Substitutions in an antibody Fv designed against an XRE-family regulator

The target was the XRE-family helix-turn-helix domain of a Streptomyces DNA-binding transcriptional regulator.

Target sequence: MDGASIRELRHSRGMTQEEFAAAVGTSRFMVNRWEAGVHRPNLESLKKIAQATGKPLGEIVEEVKK

Starting Fv, numbered sequentially along each chain: VH: EVQLVQSGAEVKKPGESLNISCKASGYTFTSNYIAWVRQLPGKGLEWMGIINPEFSRARYSPSFQGQVTISADKSISTAYLQWRSLKASDSAVYYCARAKPLQYALDLWGRGTLVTVSS VL: QSVLTQPPSVSGAPGQRVTISCAGSSSNIGAGYYVYWYQQLPGTAPKLLIYGTSNRPSGVPDRFSGSKSGTSASLAITGLQAEDEADYYCQSVDVSLPTGGVFGTGTKVTVL

Modelled complex:
């Protein structure tokens, strides 16, 4: 899942980076790094995103070609 | 006991203000959101808006933006739905519900507050 | 504004199977989001019936099942009983609505 896709997901929920970080169980700083493309979420973070968003983990992991 | 307790039924006239409440108990209020849902007589459920009580940040469905105010007081685990000036078309049952962040599943519901606005 | 469309009513005799469709779009169910179902018995508040598209909360009988395919979801009720007479609503997330949730139009189930 790339940074643009993470930002689009967060915006689709109407969330600030701080709110999204709280919902996923990470820091706002880490969310900023993900969205900027500086860091990619690790597998544990992708699992939290899947659990929090209601999307299957497989769909989130397979969103790599954008 | 995990519950949402809503304030009692209201009978009002057009142009009056109203504040109805939703008090949470038995869970961590600030770790979940509160959604407000309208049901007009004989009609379906309508999503009005949602509040994140941790940051007191409310968001509204387009048709309710500017029509109501959603707020929360986390010190007493209570969310509010407020009108400055009621219309007869506001006559409905209003539900509050606990929403999971990001998924917005409504896994806990209040019993509803009947609001009747008549001249 | 996106709407999840349900049939206004379905009916069945006791013991029969009924299904309720929830037709969405690429901005909600078609984007891969989970679907939730709510049951509203006459004169009562809604309650969560199905979460995560196909999971039942504790206390919900296994005759209720949910699924989705493409842009649509379905709730099935098998072994239909008199107490199943209620209104049923689907709900999902829509990427065009920053408030998160969108309800379906609702379906009245009548037990004949």
């Amino acid at each position: 899942m790339d940074g643009a896709s993470i930002r689009e997901l967060r915006h689709s929920r109407g969330m600030t980076q701080e709110e999204f970080a709280a919902a996923v169980g990470t820091s706002r700083f880490m969310v900023n790094r993900w969205e900027a493309g500086v860091h990619r979420p690790n597998l544990e973070s992708l699992k939290k995103i899947a659990q929090a968003t209601g999307k299957p983990l497989g769909e989130i992991v397979e969103e790599v070609k954008k | 006991e995990v519950q949402l307790v809503q304030s009692g039924a209201e009978v009002k006239k057009p142009g009056e203000s109203l504040n109805i409440s939703c008090k949470a108990s038995g869970y961590t209020f600030t770790s979940n959101y509160i959604a407000w849902v309208r049901q007009l007589p004989g009609k379906g459920l309508e999503w009005m808006g949602i509040i994140n009580p941790e940051f007191s940040r409310a968001r509204y469905s387009p048709s309710f933006q500017g029509q109501v105010t959603i707020s929360a007081d986390k010190s007493i685990s209570t969310a509010y739905l407020q009108w400055r000036s009621l219309k007869a078309s506001d006559s409905a049952v209003y539900y509050c519900a606990r929403a999971k962040p990001l998924q917005y599943a409504l896994d806990l519901w209040g019993r509803g507050t009947l609001v009747t606005v008549s001249s | 504004q996106s709407v999840l469309t349900q049939p206004p009513s379905v009916s069945g005799a006791p013991g029969q199977r009924v299904t309720i469709s929830c037709a969405g779009s690429s901005s909600n169910i078609g984007a891969g989001y989970y679907v939730y179902w709510y049951q509203q018995l006459p004169g009562t508040a809604p309650k969560l019936l199905i979460y995560g598209t196909s999971n039942r909360p504790s206390g919900v009988p296994d005759r209720f099942s949910g699924s989705k395919s493409g842009t649509s979801a379905s709730l099935a009720i098998t072994g239909l009983q008199a107490e199943d007479e209620a209104d049923y609503y689907c709900q999902s997330v829509d990427v065009s609505l920053p408030t998160g949730g969108v309800f379906g139009t609702g379906t009245k189930v009548t037990v004949l």

All structures and effects came from comparing predicted interfaces, and none was measured.

With VH Y33K and VL Y33M, predicted affinity fell far below that of the starting design, the first incumbent. The VH tyrosine had packed on target M15 and the VL tyrosine on target R13. Flexible chains replaced both rings, and no reliable pose emerged, so the loss could not be traced to either.

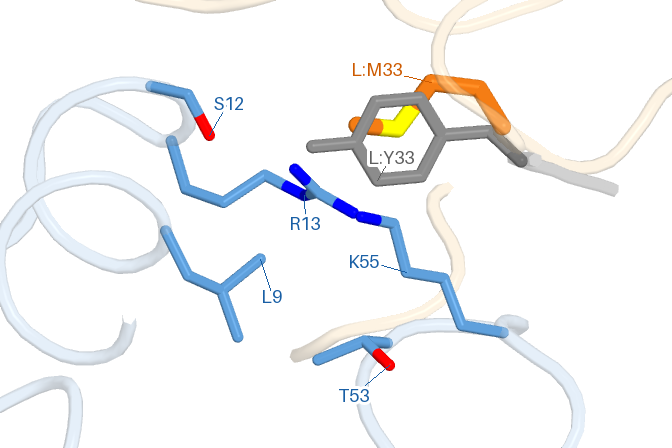
VL Y33M is overlaid on the earlier pose near target S12, R13 and K55, with the old side chain gray, the new one orange and target residues blue. Each close-up shows one of several predicted models, with close polar atoms joined by dashes; the text counts only contacts that most of the models share.

The status of VH F55W with VH L102V was a much lower predicted affinity than the incumbent's. VH F55 had rested on target E18 and E19, while VH L102 touched target M15, F20 and A23 and hydrogen-bonded through its backbone to R13. The variant could not be placed with confidence. Either the larger ring or the shorter valine may have spoiled the fit.

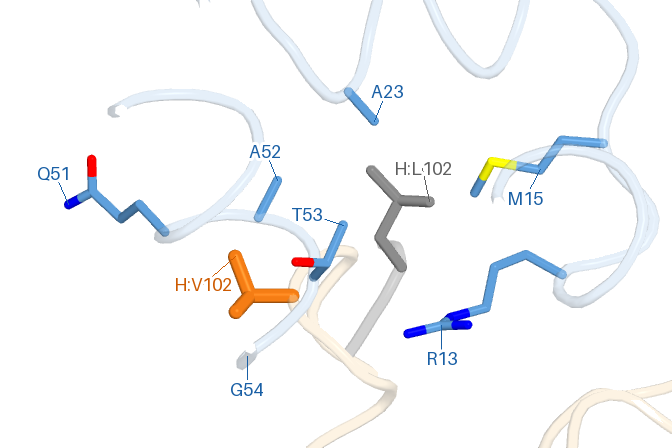
VH L102V is overlaid on the earlier pose near target R13, M15 and A23.

One would expect the variant with VL G32P and VL L97P to bind more tightly, and it became the incumbent. The glycine had only grazed target G54 and K55, and neither the leucine nor the new prolines held a steady contact. Elsewhere, VH P101 gained packing on target A23, VH L102 on T53, and VH Q103 a hydrogen bond to the A52 backbone, while VL Y33 left R13 and VL Y34 left G54. Proline restricts the backbone, so one or both substitutions may have acted through loop shape.

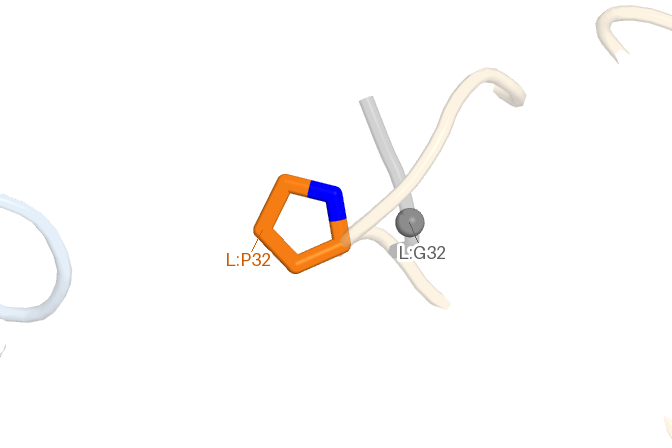
VL G32P is shown with the old binder overlaid on the new pose and no target residue near enough to draw.

Carrying VH L102R, the modelled complex appeared far less stable than the incumbent. The leucine had lain against target R13, M15, F20, A23, A52 and T53, and arginine gave no credible pose. A long, charged side chain was probably ill suited to this largely hydrophobic patch.

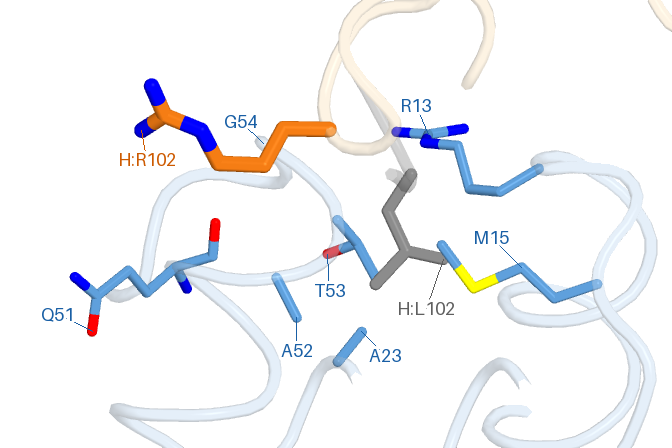
VH L102R is shown near target R13, M15, A23, A52 and T53.

With VH P101S and VL Y33R, expected affinity dropped sharply. The proline had packed on target A23 and the tyrosine on target S12, and the variant's placement was uncertain. Serine could have loosened CDR-H3, or arginine could have been repelled by target R13.

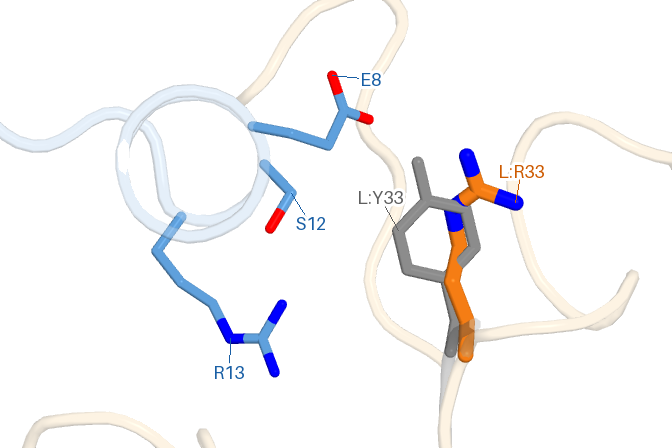
VL Y33R is overlaid on the earlier pose near target E8, S12 and R13.

For VH L102P, predicted affinity was greatly diminished, with no dependable pose. Proline is nonpolar, but it lacks leucine's reach and constrains a backbone that had bonded to target R13. Together with the arginine result, this suggested that the site needed both hydrophobicity and the right shape.

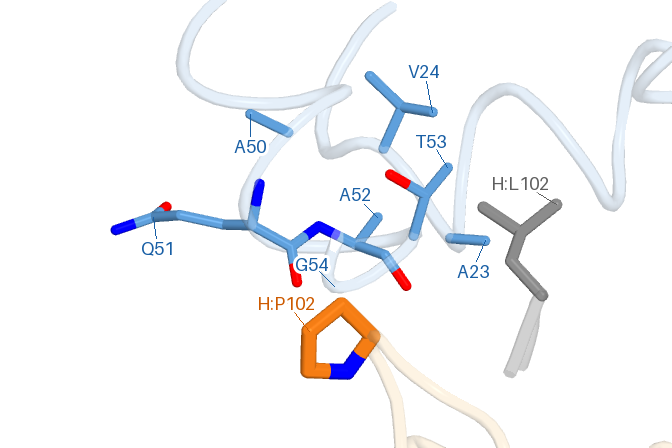
VH L102P is overlaid on the earlier pose near target A23, A52 and T53.

The variant with VH R59Y and VL Y34L would be expected to bind much more weakly than the incumbent. The arginine had hydrogen-bonded to the target R13 backbone and packed on G14, and the tyrosine had lain against target K55. No trustworthy pose remained to show which loss mattered more.

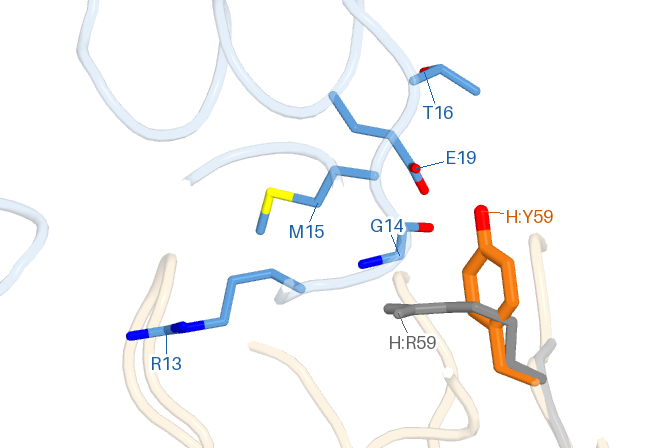
VH R59Y is overlaid on the earlier pose near target R13, G14 and E19.

Carrying VH F55K, the complex appeared less stable in the prediction. Phenylalanine had covered target E18 and E19, whereas lysine touched only E18 and formed a salt bridge with it. Exposed charge pairs compete with water, and this one apparently did not repay the lost ring.

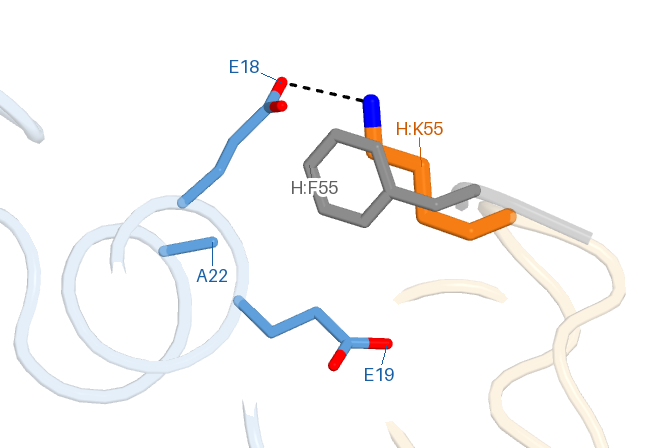
VH F55K is shown near target E18, E19 and A22.

With VH F55V, predicted affinity also decreased. Valine hardly reached target E19 and missed E18, and VL P98 lost its packing on target G14. Hydrophobicity without sufficient size seemed inadequate here.

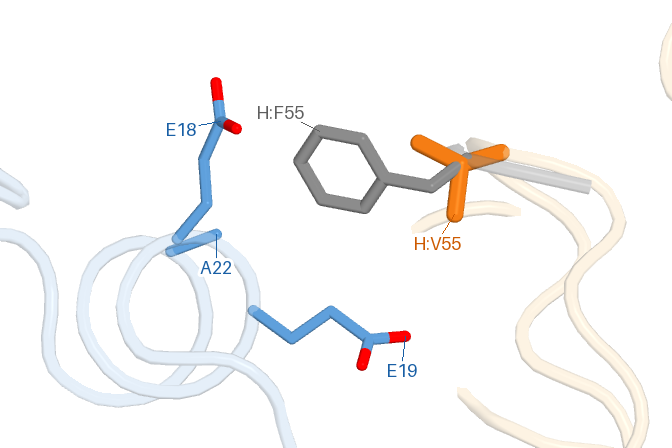
VH F55V is shown near target E18, E19 and A22.

The verdict on VH F55N was reduced predicted affinity. Asparagine exchanged the ring's packing for a hydrogen bond to target E19, and VH R57 stopped packing on that glutamate. Charged, small nonpolar and polar replacements had all fallen short, suggesting that a broad face over both glutamates' carbon chains was worth more than one polar bond.

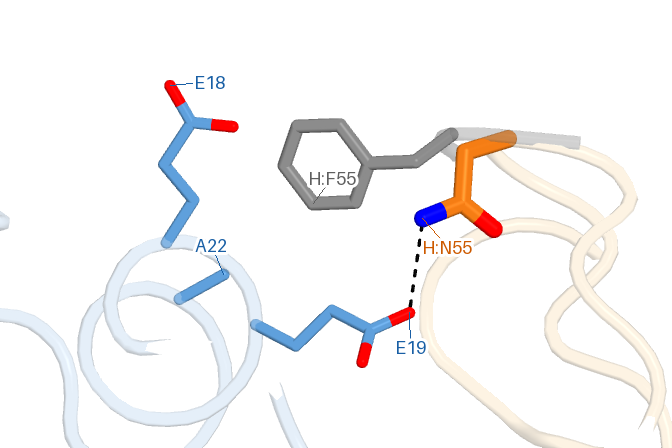
VH F55N is shown near target E18, E19 and A22.

One would expect far weaker binding from VH P101L with VL P98R. The prolines had packed on target A23 and G14, respectively, and the variant found no convincing pose. Both replacements added bulk and backbone freedom, either of which might have disturbed a close fit.

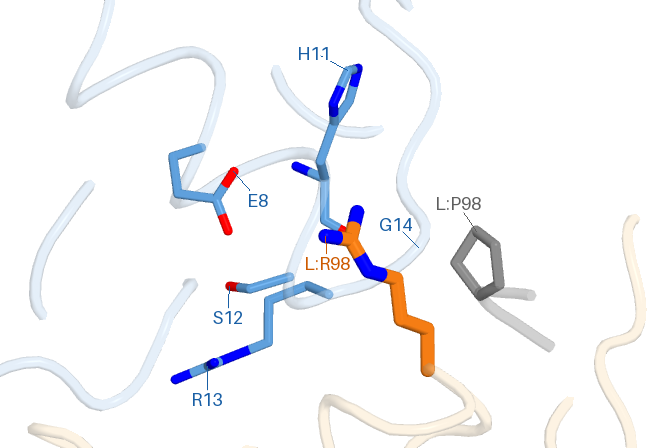
VL P98R is shown near target S12, R13 and G14.

Carrying VH A105I, the modelled complex appeared more stable, and this variant became the incumbent. Neither alanine nor isoleucine touched the target steadily. VL Y33 regained target R13, while VH P101 lost A23 and VH L102 lost T53. These shifts did not explain the gain, though isoleucine may have braced CDR-H3 from within the Fv.

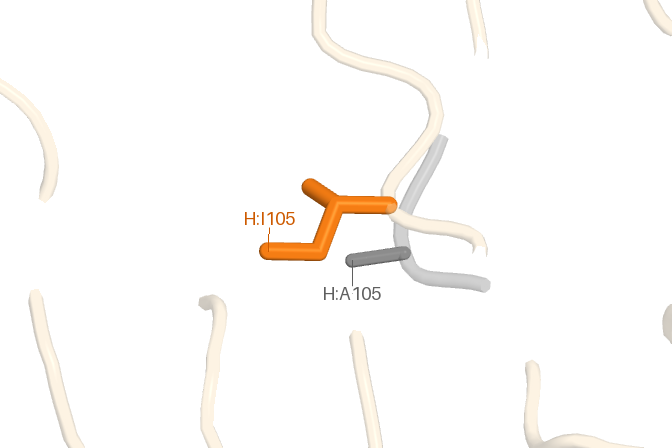
VH A105I is shown with no target residue near enough to draw.

With VH N52Y and VH R59N, predicted affinity decreased steeply. Tyrosine kept the packing on target E19 but lost asparagine's hydrogen bond to it. At VH 59, a bond to the target G14 backbone replaced the bond to R13 and the packing on G14. Packing gained by VH F55, P101 and L102, on target A22, A23 and T53 respectively, did not compensate, perhaps because the polar network around E19 and G14 mattered more.

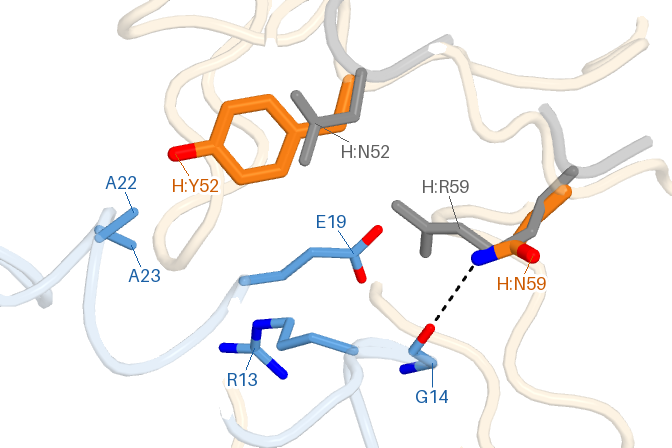
VH N52Y and VH R59N are shown near target R13, G14 and E19.

For VL P32N with VL T53V, predicted affinity improved, and both passed into the new incumbent. The proline had merely brushed target K55, whereas asparagine hydrogen-bonded to target R13. VL 53 had no steady contact before or after. VL Y33 moved from target R13 to K55, and VH L102 lost its packing on R13. The new bond was a plausible cause, but neither substitution was tested alone.

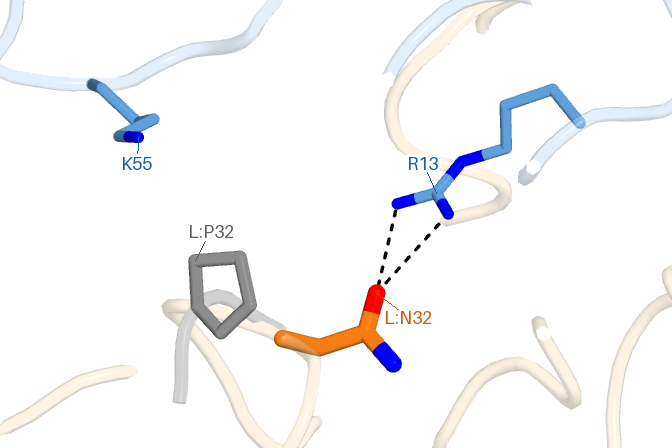
VL P32N is shown near target R13 and K55.

The VH N52K variant would be expected to bind far more weakly. Lysine still packed on target E19, but lost the hydrogen bond and formed no salt bridge. VH Q103 gave up the target A52 backbone and T53 for Q51, while VH F55 gained A22 and VL Y33 gained G54. Like tyrosine earlier, lysine was probably too large to reproduce asparagine's bond.

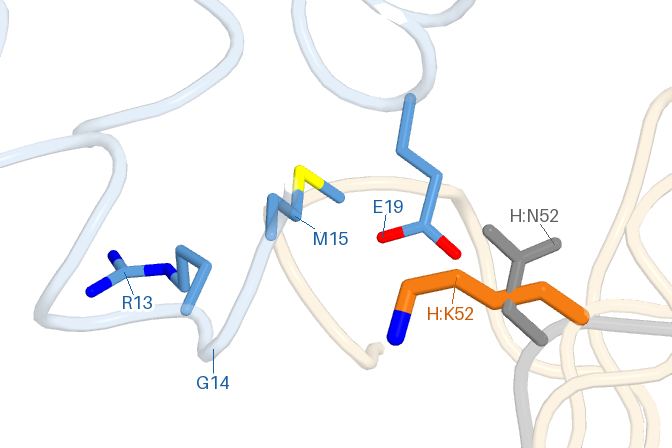
VH N52K is shown near target G14, M15 and E19.

Carrying VL V95T, the predicted complex appeared about as stable as the incumbent, which was kept. Valine and threonine have similar shapes and both packed on target S12, so the hydroxyl seemed to bring neither benefit nor cost.

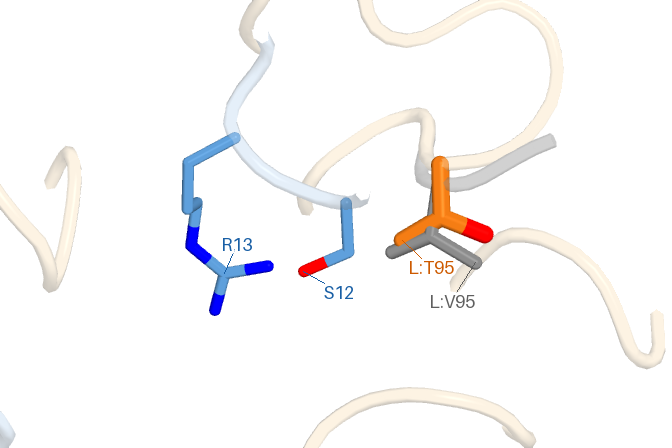
VL V95T is shown near target S12 and R13.

With VH Q103D and VL D94K, expected affinity decreased. Glutamine had bonded to the target A52 backbone and packed on T53, while aspartate bonded to Q51 instead. VL 94 only skimmed target S12 either way, and VL Y33 gained target G54. Aspartate cannot donate a side-chain hydrogen bond to a backbone carbonyl, which may explain the decline, although the lysine could also have contributed.

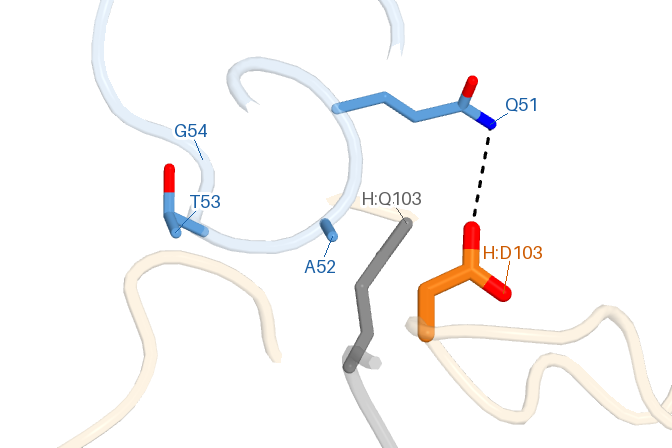
VH Q103D is shown near target Q51, A52 and T53.

The best design carried VH A105I and VL G32N, T53V and L97P. It had a confidently modelled interface and was predicted to bind far better than the start.

Final sequence: VH: EVQLVQSGAEVKKPGESLNISCKASGYTFTSNYIAWVRQLPGKGLEWMGIINPEFSRARYSPSFQGQVTISADKSISTAYLQWRSLKASDSAVYYCARAKPLQYILDLWGRGTLVTVSS VL: QSVLTQPPSVSGAPGQRVTISCAGSSSNIGANYYVYWYQQLPGTAPKLLIYGVSNRPSGVPDRFSGSKSGTSASLAITGLQAEDEADYYCQSVDVSPPTGGVFGTGTKVTVL

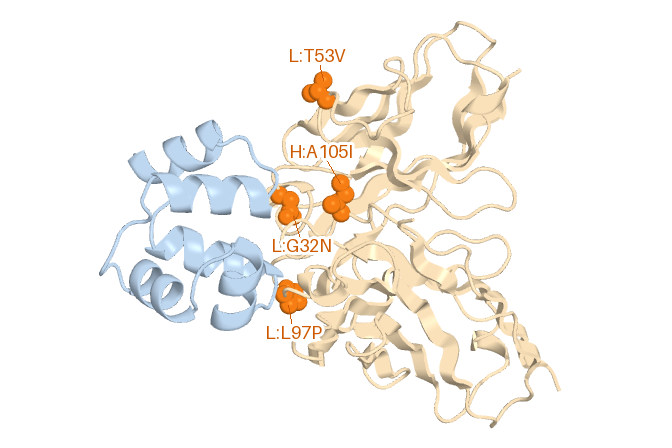
The final complex is shown with the target pale blue, the binder pale orange and side chains that differ from the start as orange spheres.

The predictions favored leucine at VH 102, against target M15, F20, A23, A52 and T53. At target E18 and E19 they favored phenylalanine at VH 55 and a short hydrogen-bonding asparagine at VH 52, with VH R57 and R59 bridging to E19 and bonding to the G14 backbone in the final model. Target R13 took hydrogen bonds from VH L102, VH Y104 and VL N32, and the A52 backbone from VH Q103. Tyrosines at VH 33, VL 33 and VL 34 and prolines at VH 101 and VL 98 added packing, though they were changed only in paired substitutions. VL 95 accepted valine or threonine.

The predictions disfavored arginine or proline at VH 102, loss of the ring at VH 55, and larger side chains at VH 52, even when lysine offered a charge opposite to the nearby glutamates. The predicted gains came from variants that left the central residues intact and changed positions with little or no previous target contact.